# Mutating a minibinder against holo-[acyl-carrier-protein] synthase

The binder covered a face of holo-[acyl-carrier-protein] synthase, from Pseudomonadota, made mostly of beta strands. Hydrophobic side chains lay there among small glycines and serines, with a few histidines and glutamates. The structures and binding effects below are all predictions, as none of these designs was made or assayed.

Target sequence: MIHGVGTDLLDADRIRSGLARFGEHYADRILAPAEHAGYFASRDPARFLAKCFAVKEAFAKATGTGLRAPVSLRNIAVLRDALGKPHIECAPELTAWLMARGITSHHASLSDEGDLVLAFVVLEQSSAPQNKLDNLS

Starting binder, 67 residues: NSASELTLAEQMKETRKVFRRLAKRFNYDVKEVDDAFDKVEKNGYSPDDMRQLVELFDRITGHHKFQ

This is the structural model for those sequences.
């Protein structure tokens, strides 16, 4: 079953301008703790932030609530797997909230072209509560 | 980018609009987008069809970068 879907299209130049105006306070509002190492290692911090923000916005839309606690920018970490593909890792509070709603897995796609950053997120929902104790997601 | 709550069907309508805009921007066949979304709706939003929409997104945008 599918719980929801979300997209976000973002101009990285907007993020670059925000970062230039407000400095690290701007970045701190977007980043989850687990993303900090990648951010500080990035050769293009504004693009890094834009990618994180776009995926988080798409994720939030897919939940159906938008960015409303516990679905928050700090509770959603956009990380990469060994192949560089985006992988979403949720803080414990958000994980519990998702599990309570039967949201078991996600698919995320992230692409960019020039300054345009593009995200698409799909959230899968388990079937009715039958063997929740044996499910691994 | 409203904070209003949307049903899955409403989310899919908005998502199709986005995919159509991307198709036009990247010179991808809009009919293929509509056909894919029609199939997903007909099949009741199966996980397999939704994974194919993720792949379609990557094809439209040229799967340029994961970084």
């Amino acid at each position: 079953m599918i719980h929801g879907v979300g997209t976000d299209l973002l101009d990285a130049d907007r993020i670059r301008s925000g970062l230039a105006r407000f400095g690290e306070h701007y970045a701190d509002r977007i980043l989850a703790p687990a993303e900090h190492a990648g951010y500080f290692a990035s050769r293009d911090p504004a693009r890094f932030l834009a990618k994180c923000f776009a995926v988080k916005e798409a994720f939030a839309k897919a939940t159906g609530t938008g960015l409303r606690a516990p679905v928050s920018l700090r509770n959603i970490a956009v990380l990469r797997d060994a192949l560089g593909k985006p992988h979403i890792e949720c803080a414990p509070e958000l994980t519990a909230w998702l599990m309570a709603r039967g949201i078991t897995s996600h698919h995320a796609s992230l692409s960019d072209e020039g300054d345009l950053v593009l995200a698409f997120v799909v959230l899968e929902q388990s079937s009715a509560p039958q063997n929740k104790l044996d499910n691994l997601s | 980018n409203s904070a209003s709550e949307l049903t899955l069907a409403e989310q899919m309508k908005e998502t199709r609009k986005v995919f159509r805009r991307l198709a036009k921007r990247f010179n991808y066949d809009v009919k293929e987008v509509d056909d894919a979304f029609d199939k997903v709706e007909k099949n009741g939003y199966s996980p397999d069809d939704m994974r194919q929409l993720v792949e379609l997104f990557d094809r439209i945008t040229g799967h340029h970068k994961f970084q």

The binder met this surface mainly through its first and third helices. Each trial was built on the running best and compared with it.

## Trial 1: V54->M

V54->M, in helix 3, gave a better predicted binder and was carried forward. Valine had touched only target F120, whereas methionine also reached H107, A108, S109 and V122. Its longer, flexible chain probably filled space that valine left open. Binder L6 also gained a backbone hydrogen bond with target G64.

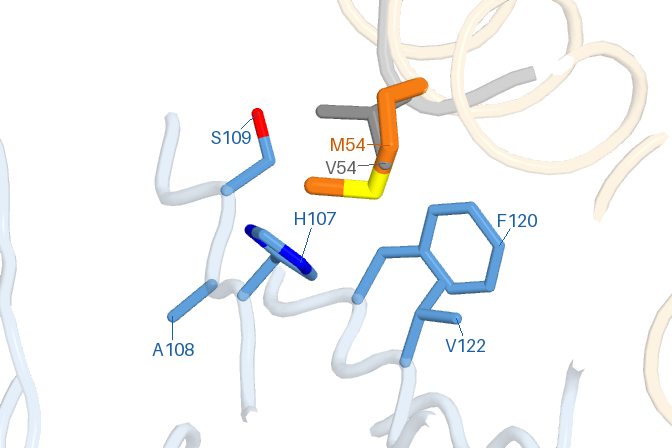
V54->M, with the old side chain gray, the new one orange, and target H107, A108, S109, F120 and V122 blue. Throughout, dashed lines are the polar contacts of just the one model drawn; the text goes by what most predictions agree on, which may be fewer bonds.

## Trial 2: L8->D

With L8->D in helix 1, the design was a far poorer predicted binder. Leucine had rested on target I2 and G4, and the variant could not be placed reliably on the target. Burying a carboxylate against that nonpolar patch would likely be costly.

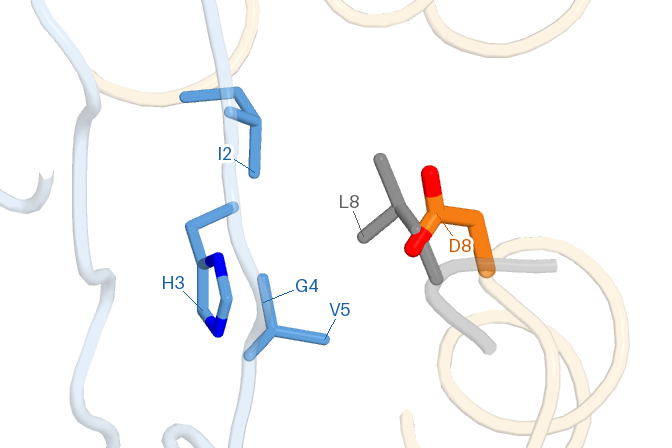
L8->D beside target I2, H3, G4 and V5.

## Trial 3: L8->M and F57->W

Pairing L8->M in helix 1 with F57->W in helix 3 produced a poorer predicted binder. Methionine kept target I2 and G4 and added H3, while tryptophan met the same target residues as phenylalanine: S109, L118, A119 and F120. The contacts did not explain the decline, and neither mutation was tried alone.

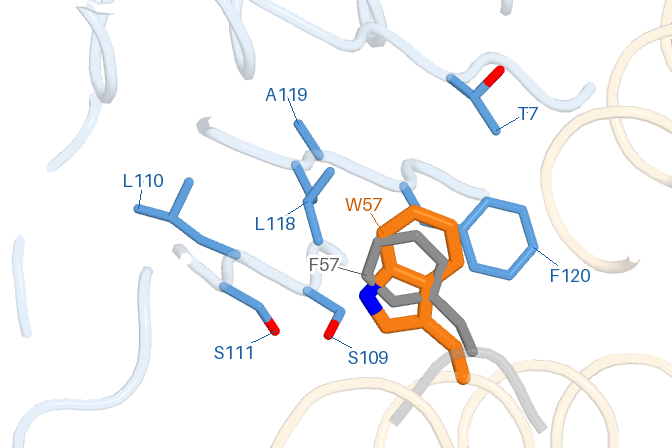
F57->W among target S109, L118, A119 and F120.

## Trial 4: T15->Y and P47->Y

A far poorer predicted binder came from T15->Y in helix 1 plus P47->Y in the loop before helix 3. Threonine had lain against target F120, and proline had grazed target M1 and E124. No dependable binding arrangement emerged for the variant. Either new ring may have been too bulky.

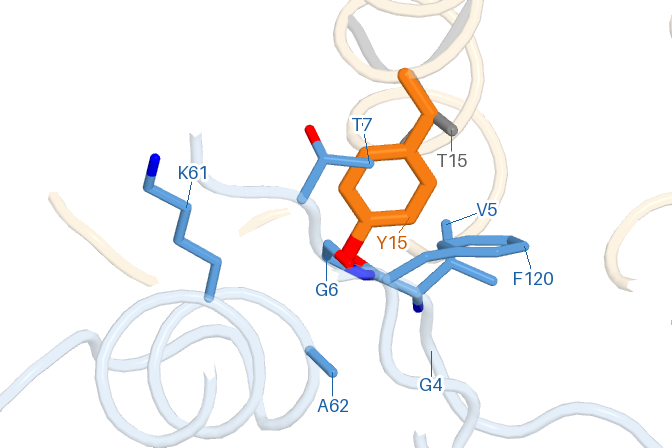
T15->Y, overlaid on the earlier design's pose, near target V5, T7 and F120.

## Trial 5: F57->Y

F57->Y added just a hydroxyl and made a far poorer predicted binder. Tyrosine hydrogen bonded to the backbone of target S111 and L118 but gave up phenylalanine's contacts with S109, A119 and F120. Binder T15 lost target F120 too. The new bonds apparently could not repay the lost packing.

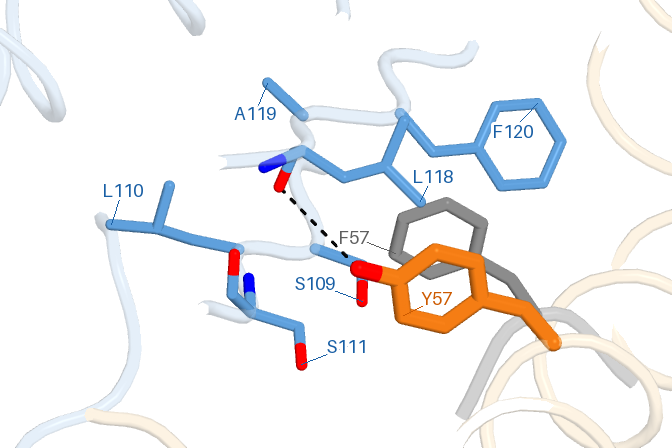
F57->Y with target S109, S111, L118, A119 and F120.

## Trial 6: F19->R

The helix 1 mutation F19->R left the design a far poorer predicted binder. Phenylalanine had sat against target F120; arginine touched target L118 instead. Binder L8 and Q11 gained target V5, but binder F26, L53 and L6 lost their respective contacts with target L118, F120 and G64. A charge in this hydrophobic cluster probably unsettled its neighbors.

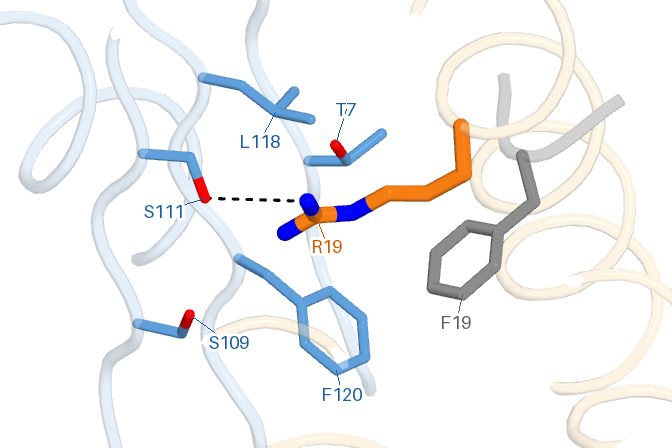
F19->R near target L118 and F120.

## Trial 7: M50->Y and M54->F

Together, M50->Y and M54->F in helix 3 yielded a poorer predicted binder. Tyrosine kept target I2, H107 and V122, adding E124 and a hydrogen bond to H107. Phenylalanine retained the partners of M54. Binder F57 gained contact with target S111, while binder T61 lost its hydrogen bond there. The rigid rings may have nudged the helix, though their effects were not separated.

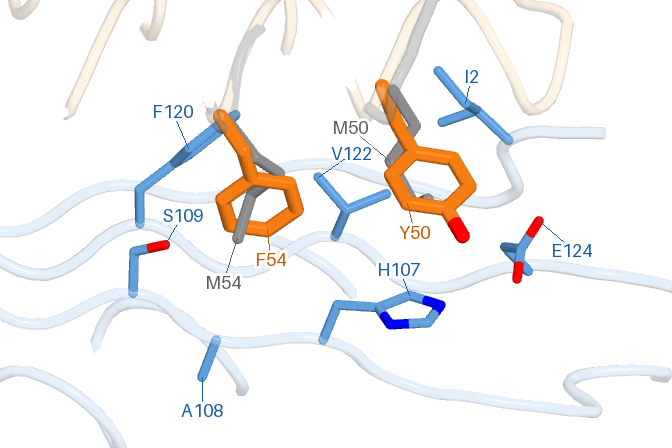
M50->Y and M54->F against target I2, H107, F120, V122 and E124.

## Trial 8: S4->A

S4->A, early in helix 1, left predicted binding about the same. Serine had only brushed target G64 and R68, and alanine brushed G64, so the hydroxyl seemed to contribute little. The running best kept serine.

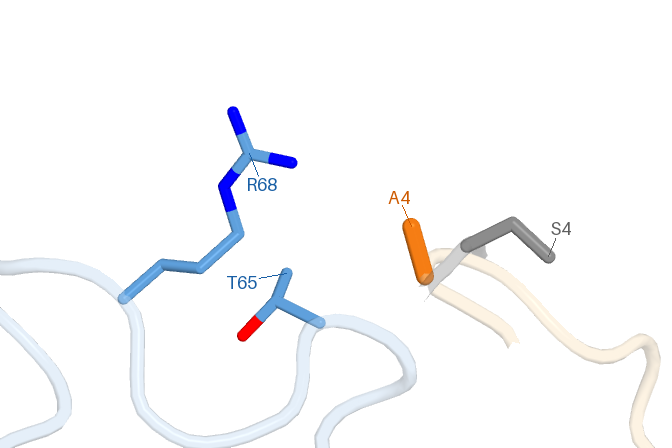
S4->A near target T65 and R68.

## Trial 9: M54->W

The M54->W variant was a poorer predicted binder. Methionine had spread across target H107, A108, S109, F120 and V122, but tryptophan merely skimmed S109 and F120. The stiff indole probably could not settle into the same space, and a new contact between binder Q11 and target G4 did not compensate.

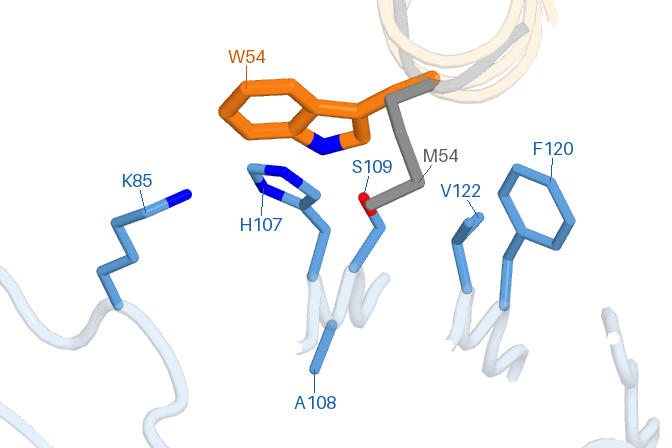
M54->W with target H107, S109, F120 and V122.

## Trial 10: T15->E

T15->E resulted in a poorer predicted binder. Glutamate exchanged threonine's contact with target F120 for target V5, G6 and T7, hydrogen bonding to both the backbone and side chain of the last. Binder L22 lost target L118. Stripping water from the charge, along with the lost packing, may have outweighed those bonds.

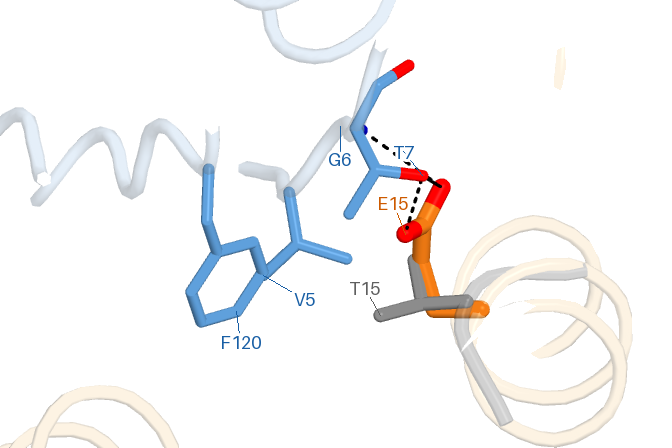
T15->E beside target V5, G6, T7 and F120.

## Trial 11: Y45->I and P47->V

The loop mutations Y45->I and P47->V gave a comparable predicted binder and were not kept. Isoleucine still touched target I2 but lacked tyrosine's backbone hydrogen bond to it, while valine pressed more closely than proline on target M1 and E124. Binder Q11 gained target V5, and binder L6 lost its bond to target G64. Gains and losses may have cancelled.

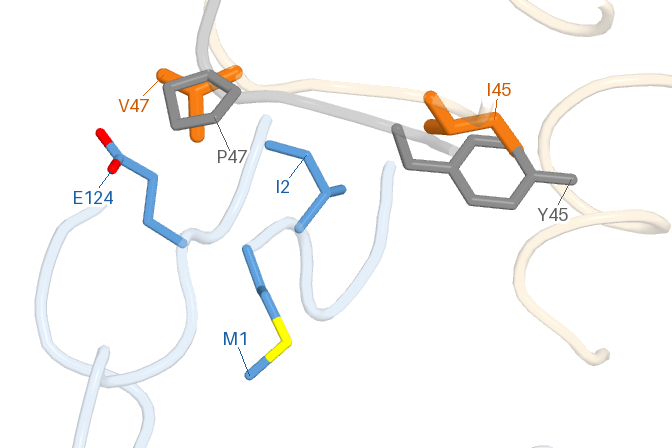
Y45->I and P47->V near target M1, I2 and E124.

## Trial 12: F19->I

F19->I made the design a poorer predicted binder. Both side chains touched target F120, so the contacts alone offered no explanation. An aromatic ring may have fitted against that target ring better than branched isoleucine could.

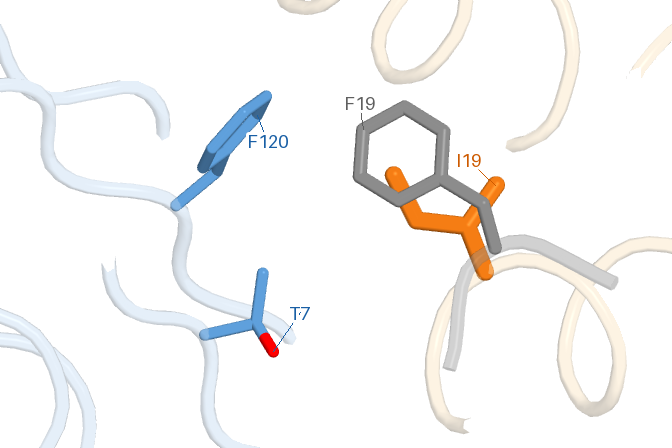
F19->I with target T7 and F120.

## Trial 13: M50->A

With M50->A, the design was a better predicted binder and became the running best. Methionine had contacted target I2, H107 and V122; alanine contacted I2 and E124. A small residue that favors helices may have let helix 3 seat more comfortably. That reading fitted the earlier tyrosine variant, although it carried a second mutation.

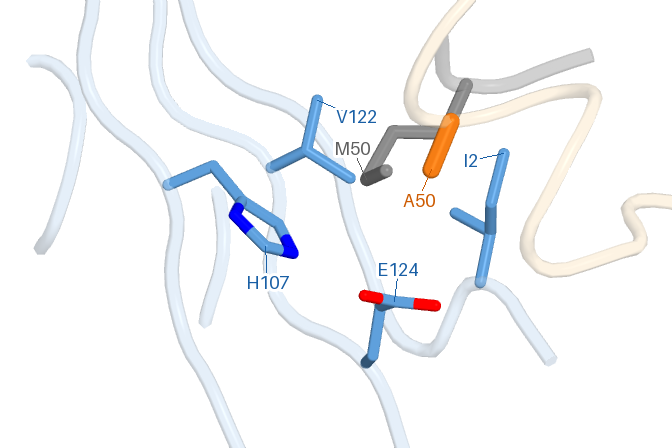
M50->A among target I2, H107, V122 and E124.

## Trial 14: E5->R

Reversing a helix 1 charge with E5->R made neither a better nor a poorer predicted binder, so glutamate stayed. It had touched target G64 and T65 and formed a salt bridge with target R101. Arginine kept T65 and sat near the positive target R68. Binder R21 and P47 gained target L9 and M1 respectively, while binder T15 lost target V5. The salt bridge appeared dispensable.

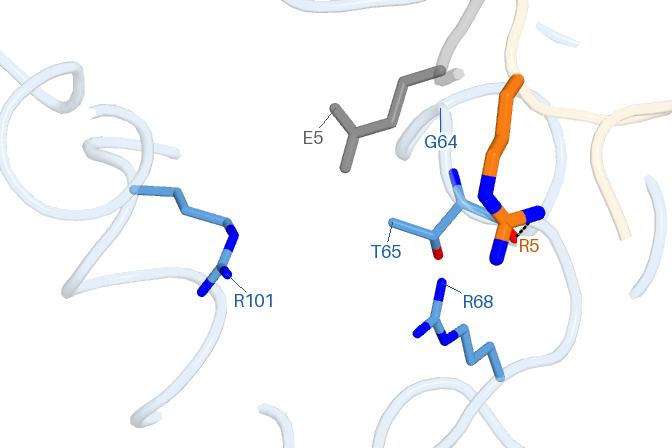
E5->R near target G64, T65, R68 and R101.

## Trial 15: L8->F

Predicted binding was essentially unchanged by L8->F, which was not carried forward. Phenylalanine kept leucine's contacts with target I2 and G4 and added H3. Binder E5 traded target G64 for a salt bridge with target R68. Set beside the aspartate result, this suggested that nonpolar character mattered more here than exact shape.

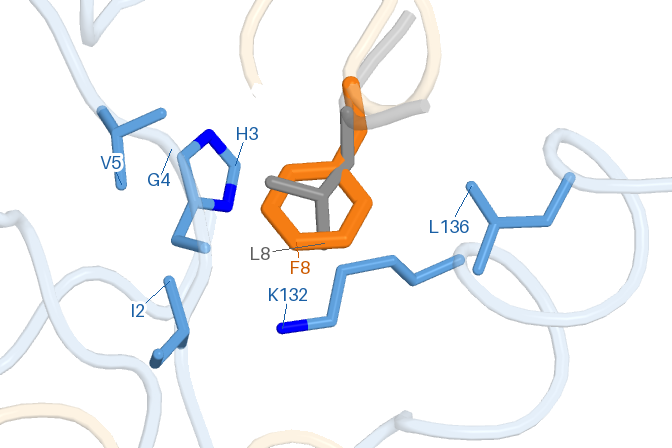
L8->F beside target I2, H3, G4 and V5.

## Trial 16: D49->I

D49->I, in helix 3, led to a poorer predicted binder. Isoleucine lay against target I2, which aspartate had hardly reached. Other gains included a salt bridge from binder R25 to target E113, but binder E5 lost target G64 and T65, and binder T15 lost target V5. These mixed changes gave no clear cause.

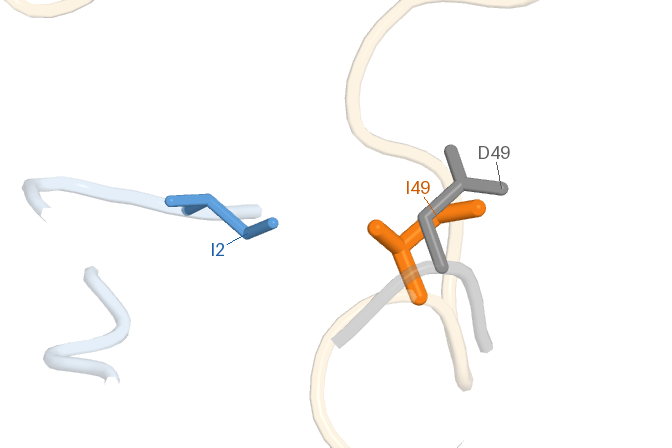
D49->I next to target I2.

## Trial 17: T7->R and G44->P

Combining binder T7->R in helix 1 with G44->P in the loop produced a better predicted binder, and both entered the running best. Threonine had lacked a steady partner; arginine lay along target H3 and hydrogen bonded to its backbone and side chain. Proline grazed target M1, as glycine had, and also I2.

Binder Q11 gained a hydrogen bond to the backbone of target A62, and binder Y45 and D49 gained target M1 and I2 respectively. Binder E5 lost target G64 and T65, and Y45 lost its backbone bond to target I2. Arginine's bonds, a stiffer loop, or both could have been responsible.

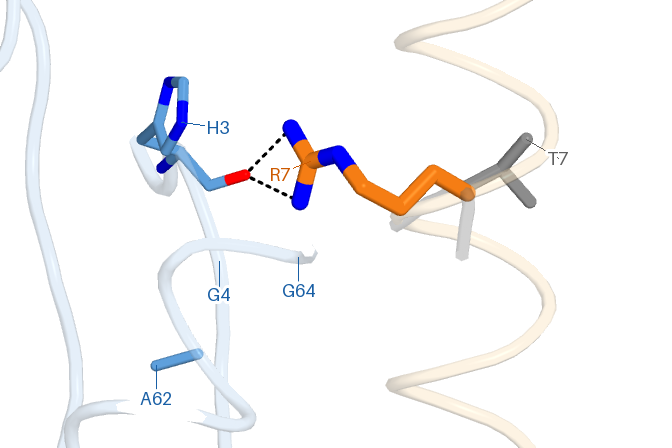
Binder T7->R with target H3, G4, A62 and G64.

## Trial 18: L22->I

L22->I in helix 1 gave a similar predicted binder and was not retained. Both isomers touched target L9 and L118, suggesting that this patch accepted either branching pattern. Binder F66 gained target K85 without evident benefit.

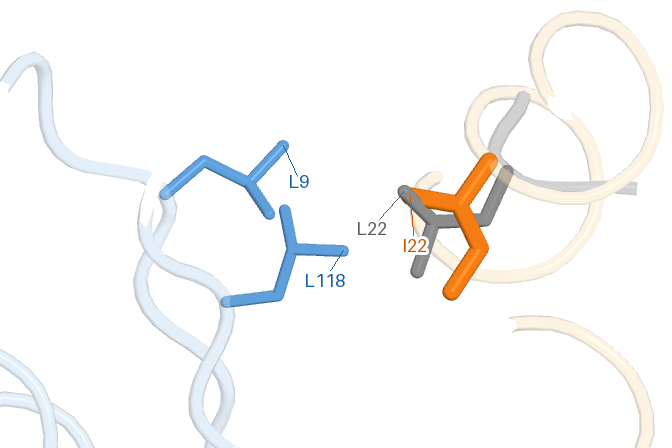
L22->I against target L9 and L118.

## Trial 19: A9->L

After binder A9->L in helix 1, predicted binding stayed about level, and alanine remained. Neither side chain held a steady target contact, so the added bulk probably had nothing to act on. Binder R7 lost its hydrogen bond to the side chain of target H3, hinting that this bond was not essential.

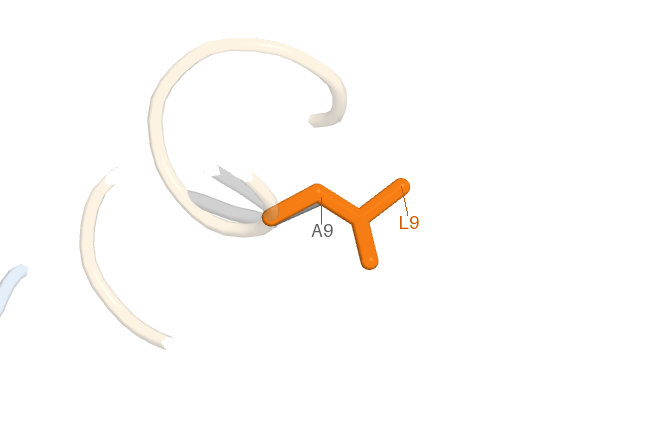
Binder A9->L, with no target residue near enough to be drawn.

## What this target wants from a binder

The overall best design carried T7->R, G44->P, M50->A and V54->M, and was a far better predicted binder than the start, with a confidently modelled interface.

Final sequence: NSASELRLAEQMKETRKVFRRLAKRFNYDVKEVDDAFDKVEKNPYSPDDARQLMELFDRITGHHKFQ

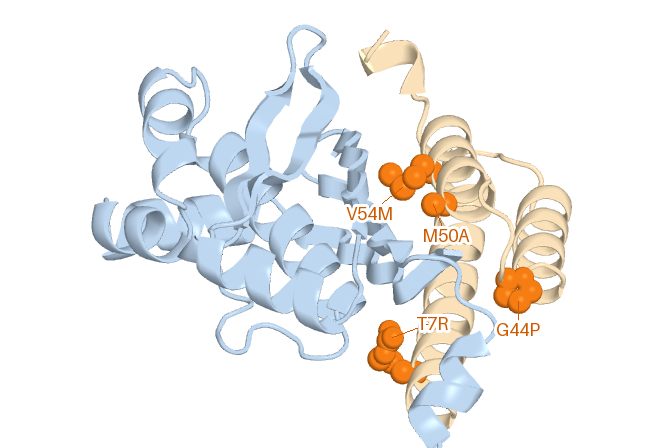
The whole final complex, with the target pale blue, the binder pale orange and side chains changed from the start as orange spheres.

The predictions favored a closely fitted hydrophobic cover over target F120 and L118. Among the residues tried, phenylalanine did best at binder positions 19 and 57, flexible methionine at 54, small alanine at 50 and threonine at 15. Binder position 8 accepted leucine or phenylalanine over target I2 and G4, and position 22 accepted leucine or isoleucine.

Polar contacts completed the modelled interface. Binder Q11 bonded to the backbone of target V5, K61 and A62, and binder R25, D58 and T61 paired with target E113, S109 and S111 respectively, though none of those binder positions was varied. Binder R7, on target H3, was favored together with P44.

The predictions argued against charge at binder positions 8, 15 and 19, tyrosine at 57, tryptophan at 54, isoleucine at 19 or 49, and paired aromatic rings at 50 and 54. They favored preserving the packing around target F120 over trading it for extra hydrogen bonds.